# Mutating a minibinder against a short-chain dehydrogenase

The target is a short-chain dehydrogenase from a Gammaproteobacteria bacterium.

Target sequence: MQVKDKRVVVTGAASGIGKALSVAFHNAGAQSVVAVDMNIDGAEETAKDVNGIAVEANVGQEPDIIRVIEKANELSGGIDIFCSNAGIGGVPGFLNVKNEDWQNIWEVNVLSHIFAARNVLPQMLDRGEGYLMSTASAAGLLTQMAPQDIQ

Starting minibinder: MKYIHVIKIISVRKENGKPKYGYAEIESSSDDEEKLIVDIADAVLDVMDKASKGEVPLKEADEEEILALFV

Predicted starting complex, target first:
């Protein structure tokens, strides 16, 4: 699938890879880019850069993902490319990490991708075309697991 | 410090009324996080362009394999 004239949603769009993907899709001629983040100011900044729309959402909450998809459908008539890119790091200090913090990390970094898949795939399958992308940030994890980088 | 990002790309299509899935994975690493962010975004666009031209085929996957990608 070529990106030109495609309808794109990017979560985690306020910064990092999500912002870079939003810009890259726009520069490739995407019809629309919906920039999604909990940081609405950052999402609005990205949306401005790509002549798109910002949506505030916590992707760790499935109702928020459903609302994002409904909004994108209303604005653009559907979703061709969904980039599930939101991620959060751990809290400072390993011994200070509470179970609530681990739950939130798991919801955002793992469940959010499942929420995206099961709520966007039906329309893609009905249309017979679509892309779903999931970003896994391994910066901290792979660095800890790599033999040369166990510091 | 090395930063590593992995993007899992799932294509969705329907053939003869049945769901069909393609899979590709992009891994990129750098000790420069800002460079890595730009490089992996460019790599996504390059993979999609090459896939549209038949130059980089996505691996076929069934529904069970796709579900396992998120765990």
């Amino acid at each position: 699938m070529q990106v030109k004239d495609k309808r794109v949603v990017v979560t985690g769009a306020a910064s990092g890879i999500g912002k870079a993907l939003s810009v890259a899709f726009h520069n490739a001629g995407a019809q629309s880019v919906v920039a999604v983040d909990m940081n609405i100011d950052g999402a609005e900044e990205t949306a401005k850069d790509v002549n798109g729309i910002a949506v505030e959402a916590n992707v760790g909450q499935e109702p928020d993902i459903i609302r994002v998809i409904e909004k994108a459908n209303e604005l653009s008539g559907g979703i061709d490319i969904f980039c599930s890119n939101a991620g959060i790091g751990g809290v400072p200090g390993f011994l200070n990490v509470k179970n609530e913090d681990w739950q939130n990390i798991w919801e955002v970094n793992v469940l959010s991708h499942i929420f995206a898949a099961r709520n966007v795939l039906p329309q893609m399958l009905d249309r017979g075309e679509g892309y779903l992308m999931s970003t896994a940030s391994a910066a901290g994890l792979l660095t800890q697991m790599a033999p040369q980088d166990i510091q | 410090m090395k930063y590593i990002h992995v993007i899992k790309i799932i294509s969705v299509r329907k053939e003869n009324g049945k769901p069909k899935y393609g899979y590709a994975e992009i891994e990129s690493s750098s000790d420069d996080e800002e460079k890595l962010i730009v490089d992996i975004a460019d790599a996504v666009l390059d993979v999609m362009d090459k896939a549209s031209k038949g130059e980089v085929p996505l691996k076929e996957a069934d529904e069970e394999e796709i579900l396992a990608l998120f765990v």

Every structure and binding change here is a model's prediction for that variant, not a measurement.

## K14Q

K14Q, in the binder's first strand, scores level with the parent sequence. Gln14 keeps the lysine's hydrogen bond to the backbone of target Leu125 and adds contact with Leu125 and Gly128. The positive charge appears dispensable, and the parent stays.

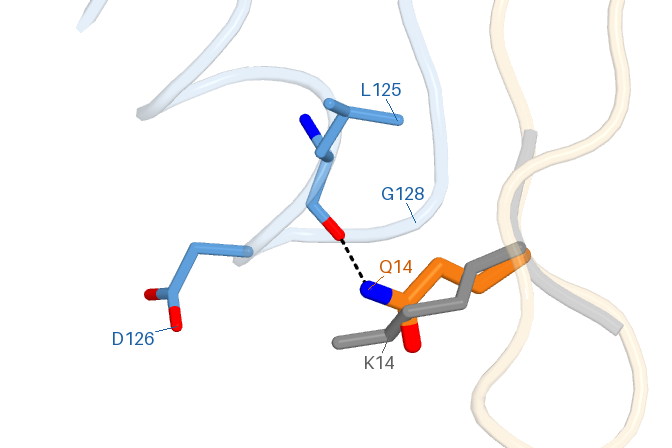
K14Q beside target Leu125, Asp126 and Gly128, with the old side chain gray, the new one orange and target residues blue. Each close-up shows one of several predicted models, with close polar atoms joined by dashes; the discussion ignores those that don't recur across predictions.

## K8Q

Midway along that strand, K8Q leaves the score essentially unchanged. Both residues pair with target Ser134 through a main-chain hydrogen bond, which needs no particular side chain.

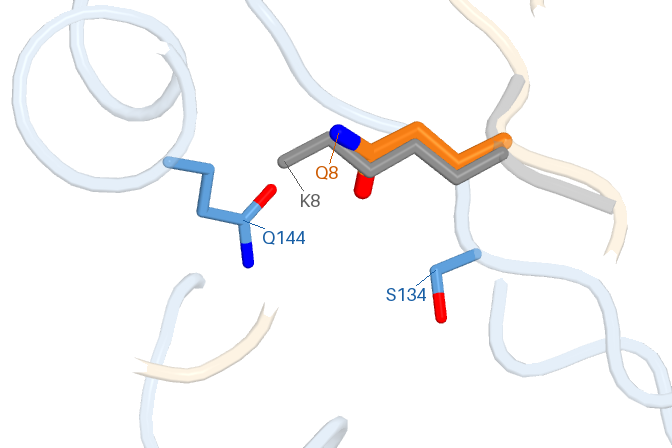
K8Q with target Ser134 and Gln144.

## V44S

The first-helix mutant V44S scores below the parent sequence. Val44 rests against target Leu21 and Met133, which serine hardly reaches, and binder Ile40 loses target Ile17 too. New hydrogen bonds to target Met1 do not compensate. A small hydroxyl side chain probably leaves this greasy patch underfilled.

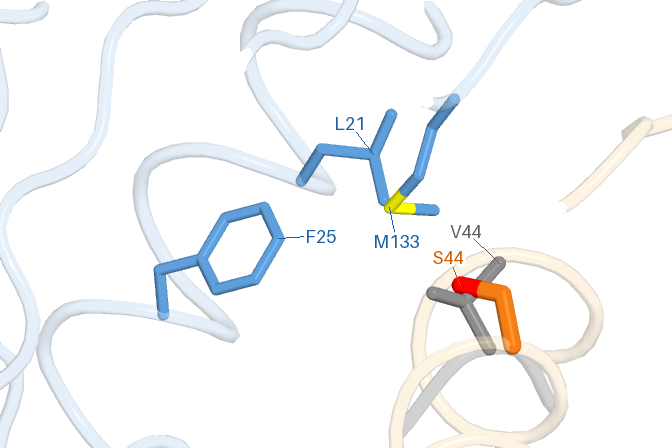
V44S with target Leu21, Phe25 and Met133.

## R13F

R13F, back in the first strand, scores about even with the parent. Arg13 only grazes target Leu125, Gly128 and Glu129, and phenylalanine only grazes Gly128. Neighboring contacts shuffle, but the ring finds nothing substantial to cover.

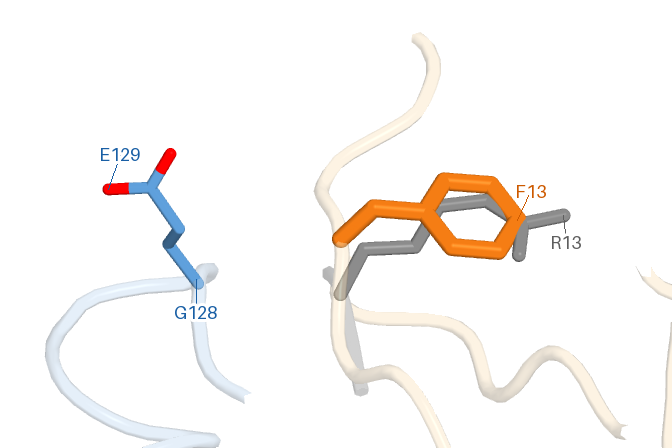
R13F with target Gly128 and Glu129.

## I10V

Trimming a first-strand methyl group with I10V gives a mutant that scores above the parent. Val10 keeps the main-chain hydrogen bond to target Leu132 but gives up isoleucine's side-chain contact with it. Farther along, binder Val12 gains target Gly128 and Glu129, while binder Lys14 trades its hydrogen bond to Leu125 for backbone pairing with Gly128.

The smaller residue may let the strand settle better, although R13F produces the same Lys14 switch without benefit. I10V joins the parent sequence.

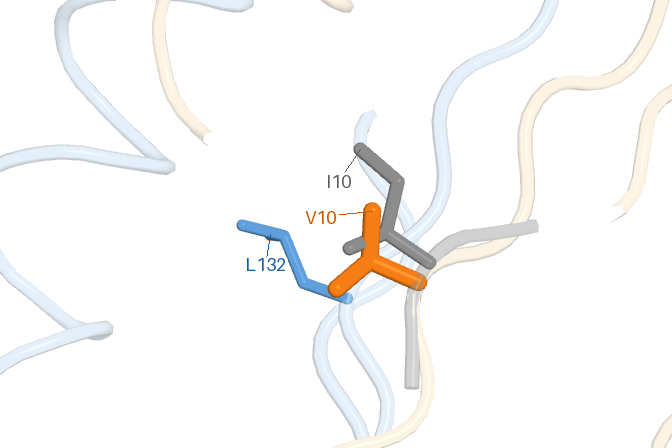
I10V with target Leu132.

## Y3R

Y3R, early in the first strand, makes no real difference to the score. Tyr3 has no consistent partner on the target, and arginine merely brushes Ser137, Ala139 and Gly140, so the position looks peripheral.

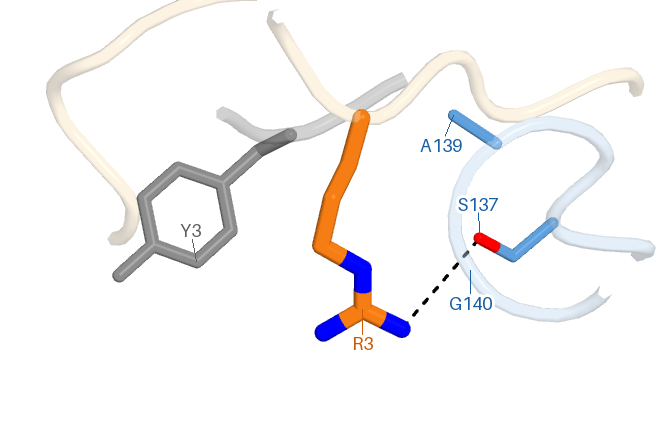
Y3R with target Ser137, Ala139 and Gly140.

## L67I

In the second helix, L67I scores on a par with the parent. Leucine and isoleucine both lie against target Ala117 and Arg118, suggesting that this surface accepts either branching pattern.

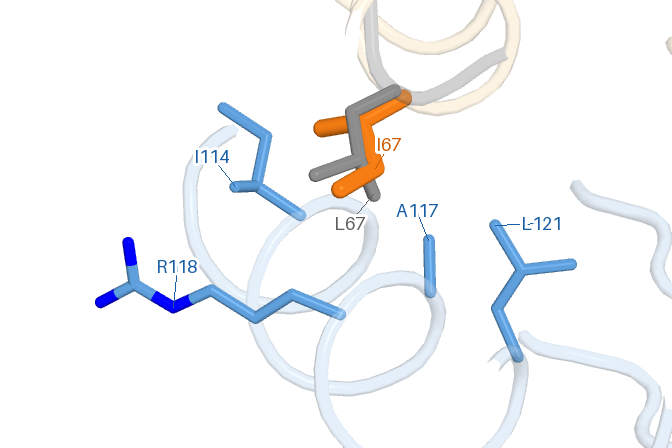
L67I with target Ile114, Ala117, Arg118 and Leu121.

## K8N

K8N scores below the parent sequence. The main-chain bond to target Ser134 survives, but binder Ile4 loses its pairing with Ala138 and binder His5 comes off Ser137, despite some new packing elsewhere. Because glutamine was tolerated here, lost charge is an unlikely cause. Asparagine is a poorer strand former than either longer residue and may loosen the end of the strand.

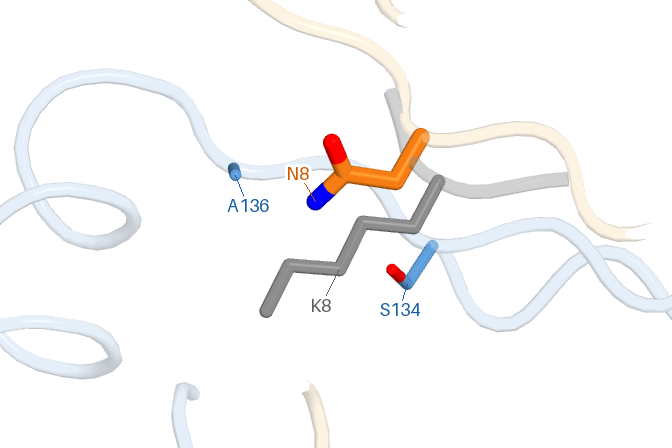
K8N with target Ser134 and Ala136.

## E63Q

With E63Q in the second helix, the score holds steady. Glu63 skims target Arg118, Leu121 and Pro122, whereas glutamine settles against Leu121. The acid apparently gains little from the nearby arginine, and Glu63 stays.

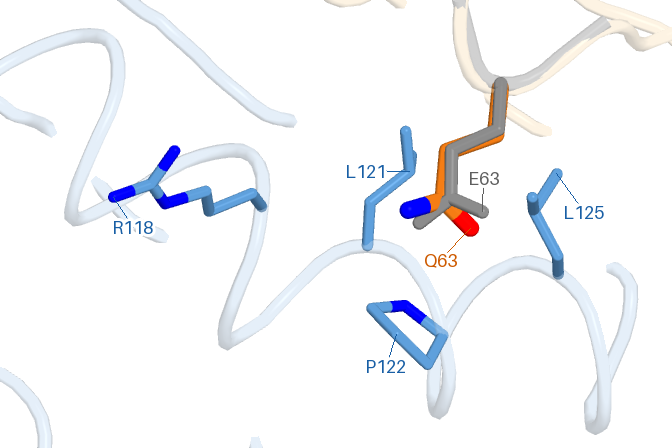
E63Q with target Arg118, Leu121, Pro122 and Leu125.

## K14S

K14S scores much like the parent. Serine retains backbone pairing with target Gly128, with its packing shifted from Gly128 to Leu125, and binder Arg13 picks up a salt bridge to target Glu129. As with glutamine, replacing this lysine seems to matter little.

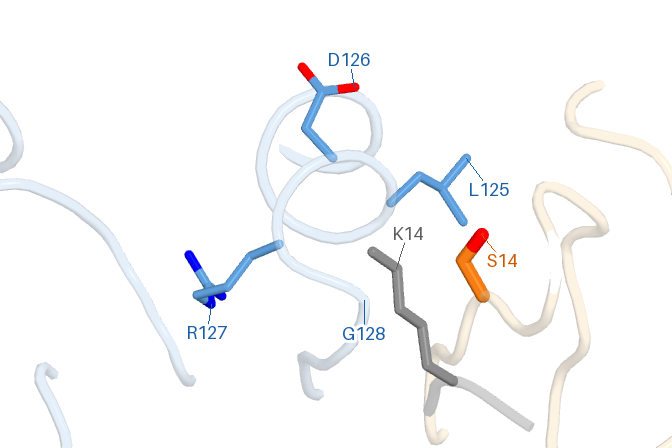
K14S with target Leu125, Asp126, Arg127 and Gly128.

## H5Y

The first-strand mutant H5Y scores above the parent sequence. His5 contacts target Ile17 and Ser137; tyrosine keeps both and reaches Thr135 as well. Its larger ring plausibly covers more of this partly nonpolar surface, and tyrosine also suits a strand.

Other contacts rearrange: binder Ile7 takes over target Met133 from binder Ile9, and binder Val12 gains Leu121 while losing Met124 and Gly128. The parent now carries H5Y alongside I10V.

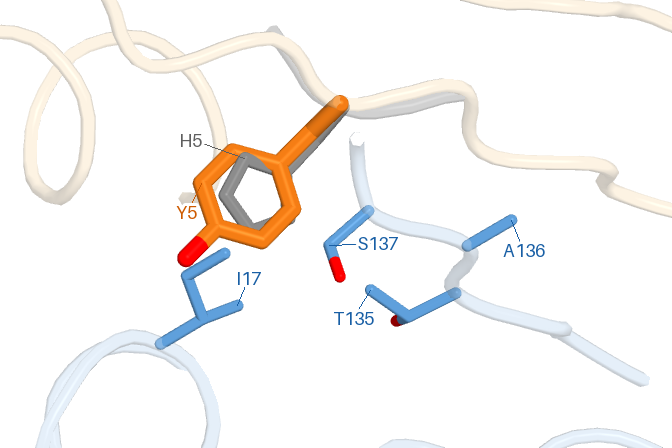
H5Y with target Ile17, Thr135, Ala136 and Ser137.

## I9V

Shortening another first-strand isoleucine, I9V, scores no differently from the parent. Both side chains make only glancing contact with target Leu132 and Met133, so the methyl group has little to contribute.

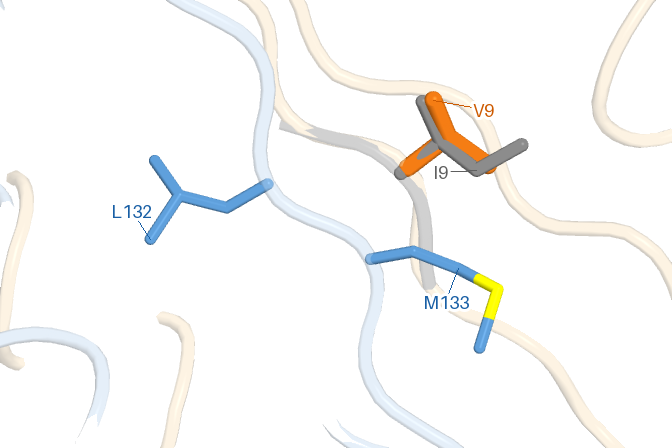
I9V with target Leu132 and Met133.

## D49E

D49E, in the first helix, scores far below the parent. Asp49 sits at the fringe of target Met1 and Gln2, and glutamate makes no lasting contact. At a distance, binder Ile7 loses target Met133 and binder Arg13 loses its salt bridge to Glu129, while binder Ile9 gains packing. The local contacts do not explain so large a drop from one extra methylene.

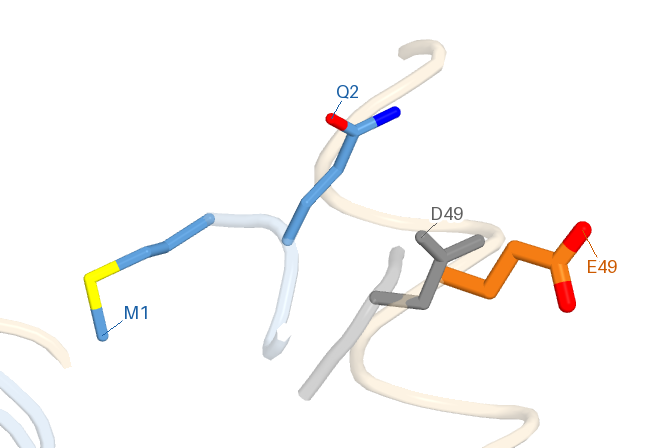
D49E with target Met1 and Gln2.

## M1H

At the binder's N-terminus, M1H scores below the parent. The methionine has no stable target contact, and histidine just grazes target Gln151. As with D49E, target Met133 passes from binder Ile7 to Ile9, and binder Val12 also loses Leu121. The strand may be seated differently, but why this terminal change would move it is unclear.

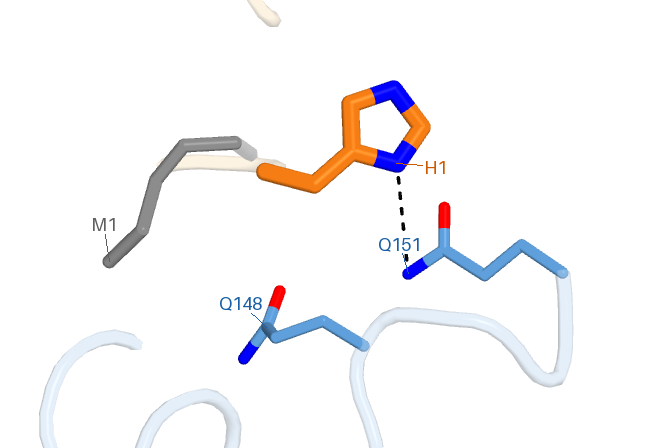
M1H with target Gln148 and Gln151.

## S52E

Late in the first helix, S52E ends up scoring even with the parent. Ser52 scarcely meets target Gln2 and Tyr131. Glutamate packs against both, hydrogen-bonds to Tyr131 and forms a salt bridge with target Lys6. However, it also approaches the like-charged target Glu129, which loses its salt bridge to binder Arg13. The gains and costs may cancel, and serine is retained.

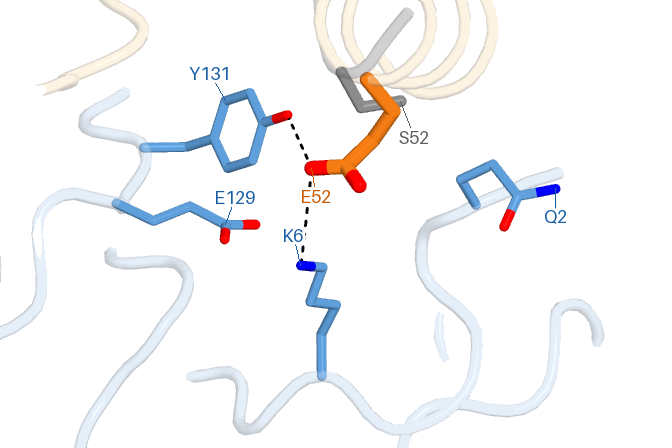
S52E with target Gln2, Lys6, Glu129 and Tyr131.

## V12Q

The first-strand mutant V12Q scores far below the parent sequence. Val12 nestles against target Leu121, Leu125 and Gly130. Glutamine still touches both leucines, keeps the backbone bond to Gly130 and adds a hydrogen bond to the backbone of Tyr131. Yet the packing on Gly130 goes, and binder Arg13 loses its bonds to Glu129 and Tyr131.

A long polar side chain probably fits poorly among these leucines and disturbs its neighbor. The lost salt bridge alone seems insufficient, since S52E loses it without penalty.

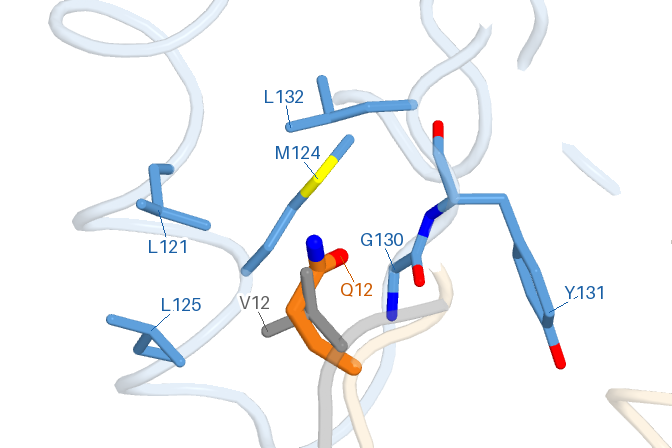
V12Q with target Leu121, Met124, Leu125, Gly130, Tyr131 and Leu132.

## The resulting design

The best design carries I10V and H5Y. It scores far above the starting minibinder, and its interface is predicted with confidence.

Final sequence: MKYIYVIKIVSVRKENGKPKYGYAEIESSSDDEEKLIVDIADAVLDVMDKASKGEVPLKEADEEEILALFV

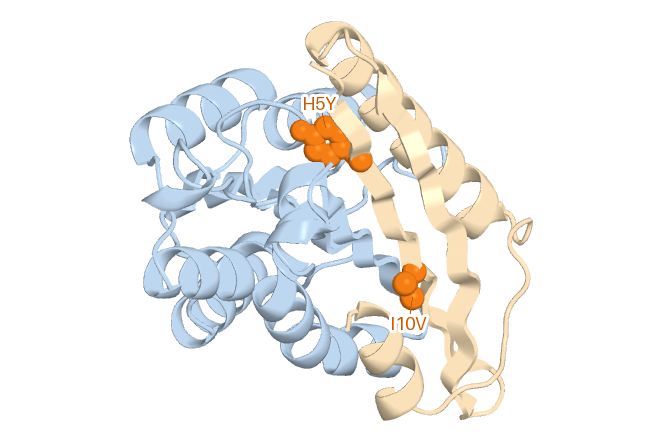
The whole final complex, with the target pale blue, the binder pale orange and the side chains that differ from the start as orange spheres.

## What this target wants from a binder

The predictions favor a strand laid along the target's own, with binder Val6, Lys8, Val10, Val12 and Lys14 pairing through the backbone with target Ala136, Ser134, Leu132, Gly130 and Gly128. On that strand they prefer tyrosine to histidine at position 5, valine to isoleucine at 10, and a compact hydrophobic residue at 12. Position 8 accepts lysine or glutamine, while 3, 9, 13 and 14 tolerate the replacements tried.

The helices supply mostly nonpolar cover. Binder Ile37, Ile40, Ala41, Val44, Leu45 and Met48 lie across the patch around target Ile17, Leu21, Phe25 and Met133. Binder Ile66, Leu67 and Phe70 cover the region of target Ala117, Leu121 and Leu132. Of these binder positions only 44 and 67 are tested: valine is favored over serine at 44, and leucine or isoleucine serves at 67.

The modelled results argue against polar residues at 12 and 44 and asparagine at 8. They also disfavor D49E and M1H, for reasons that remain unclear. Extra hydrogen bonds or salt bridges at the rim bring no clear predicted gain in binding, so strand pairing and well-fitted hydrophobic side chains come first.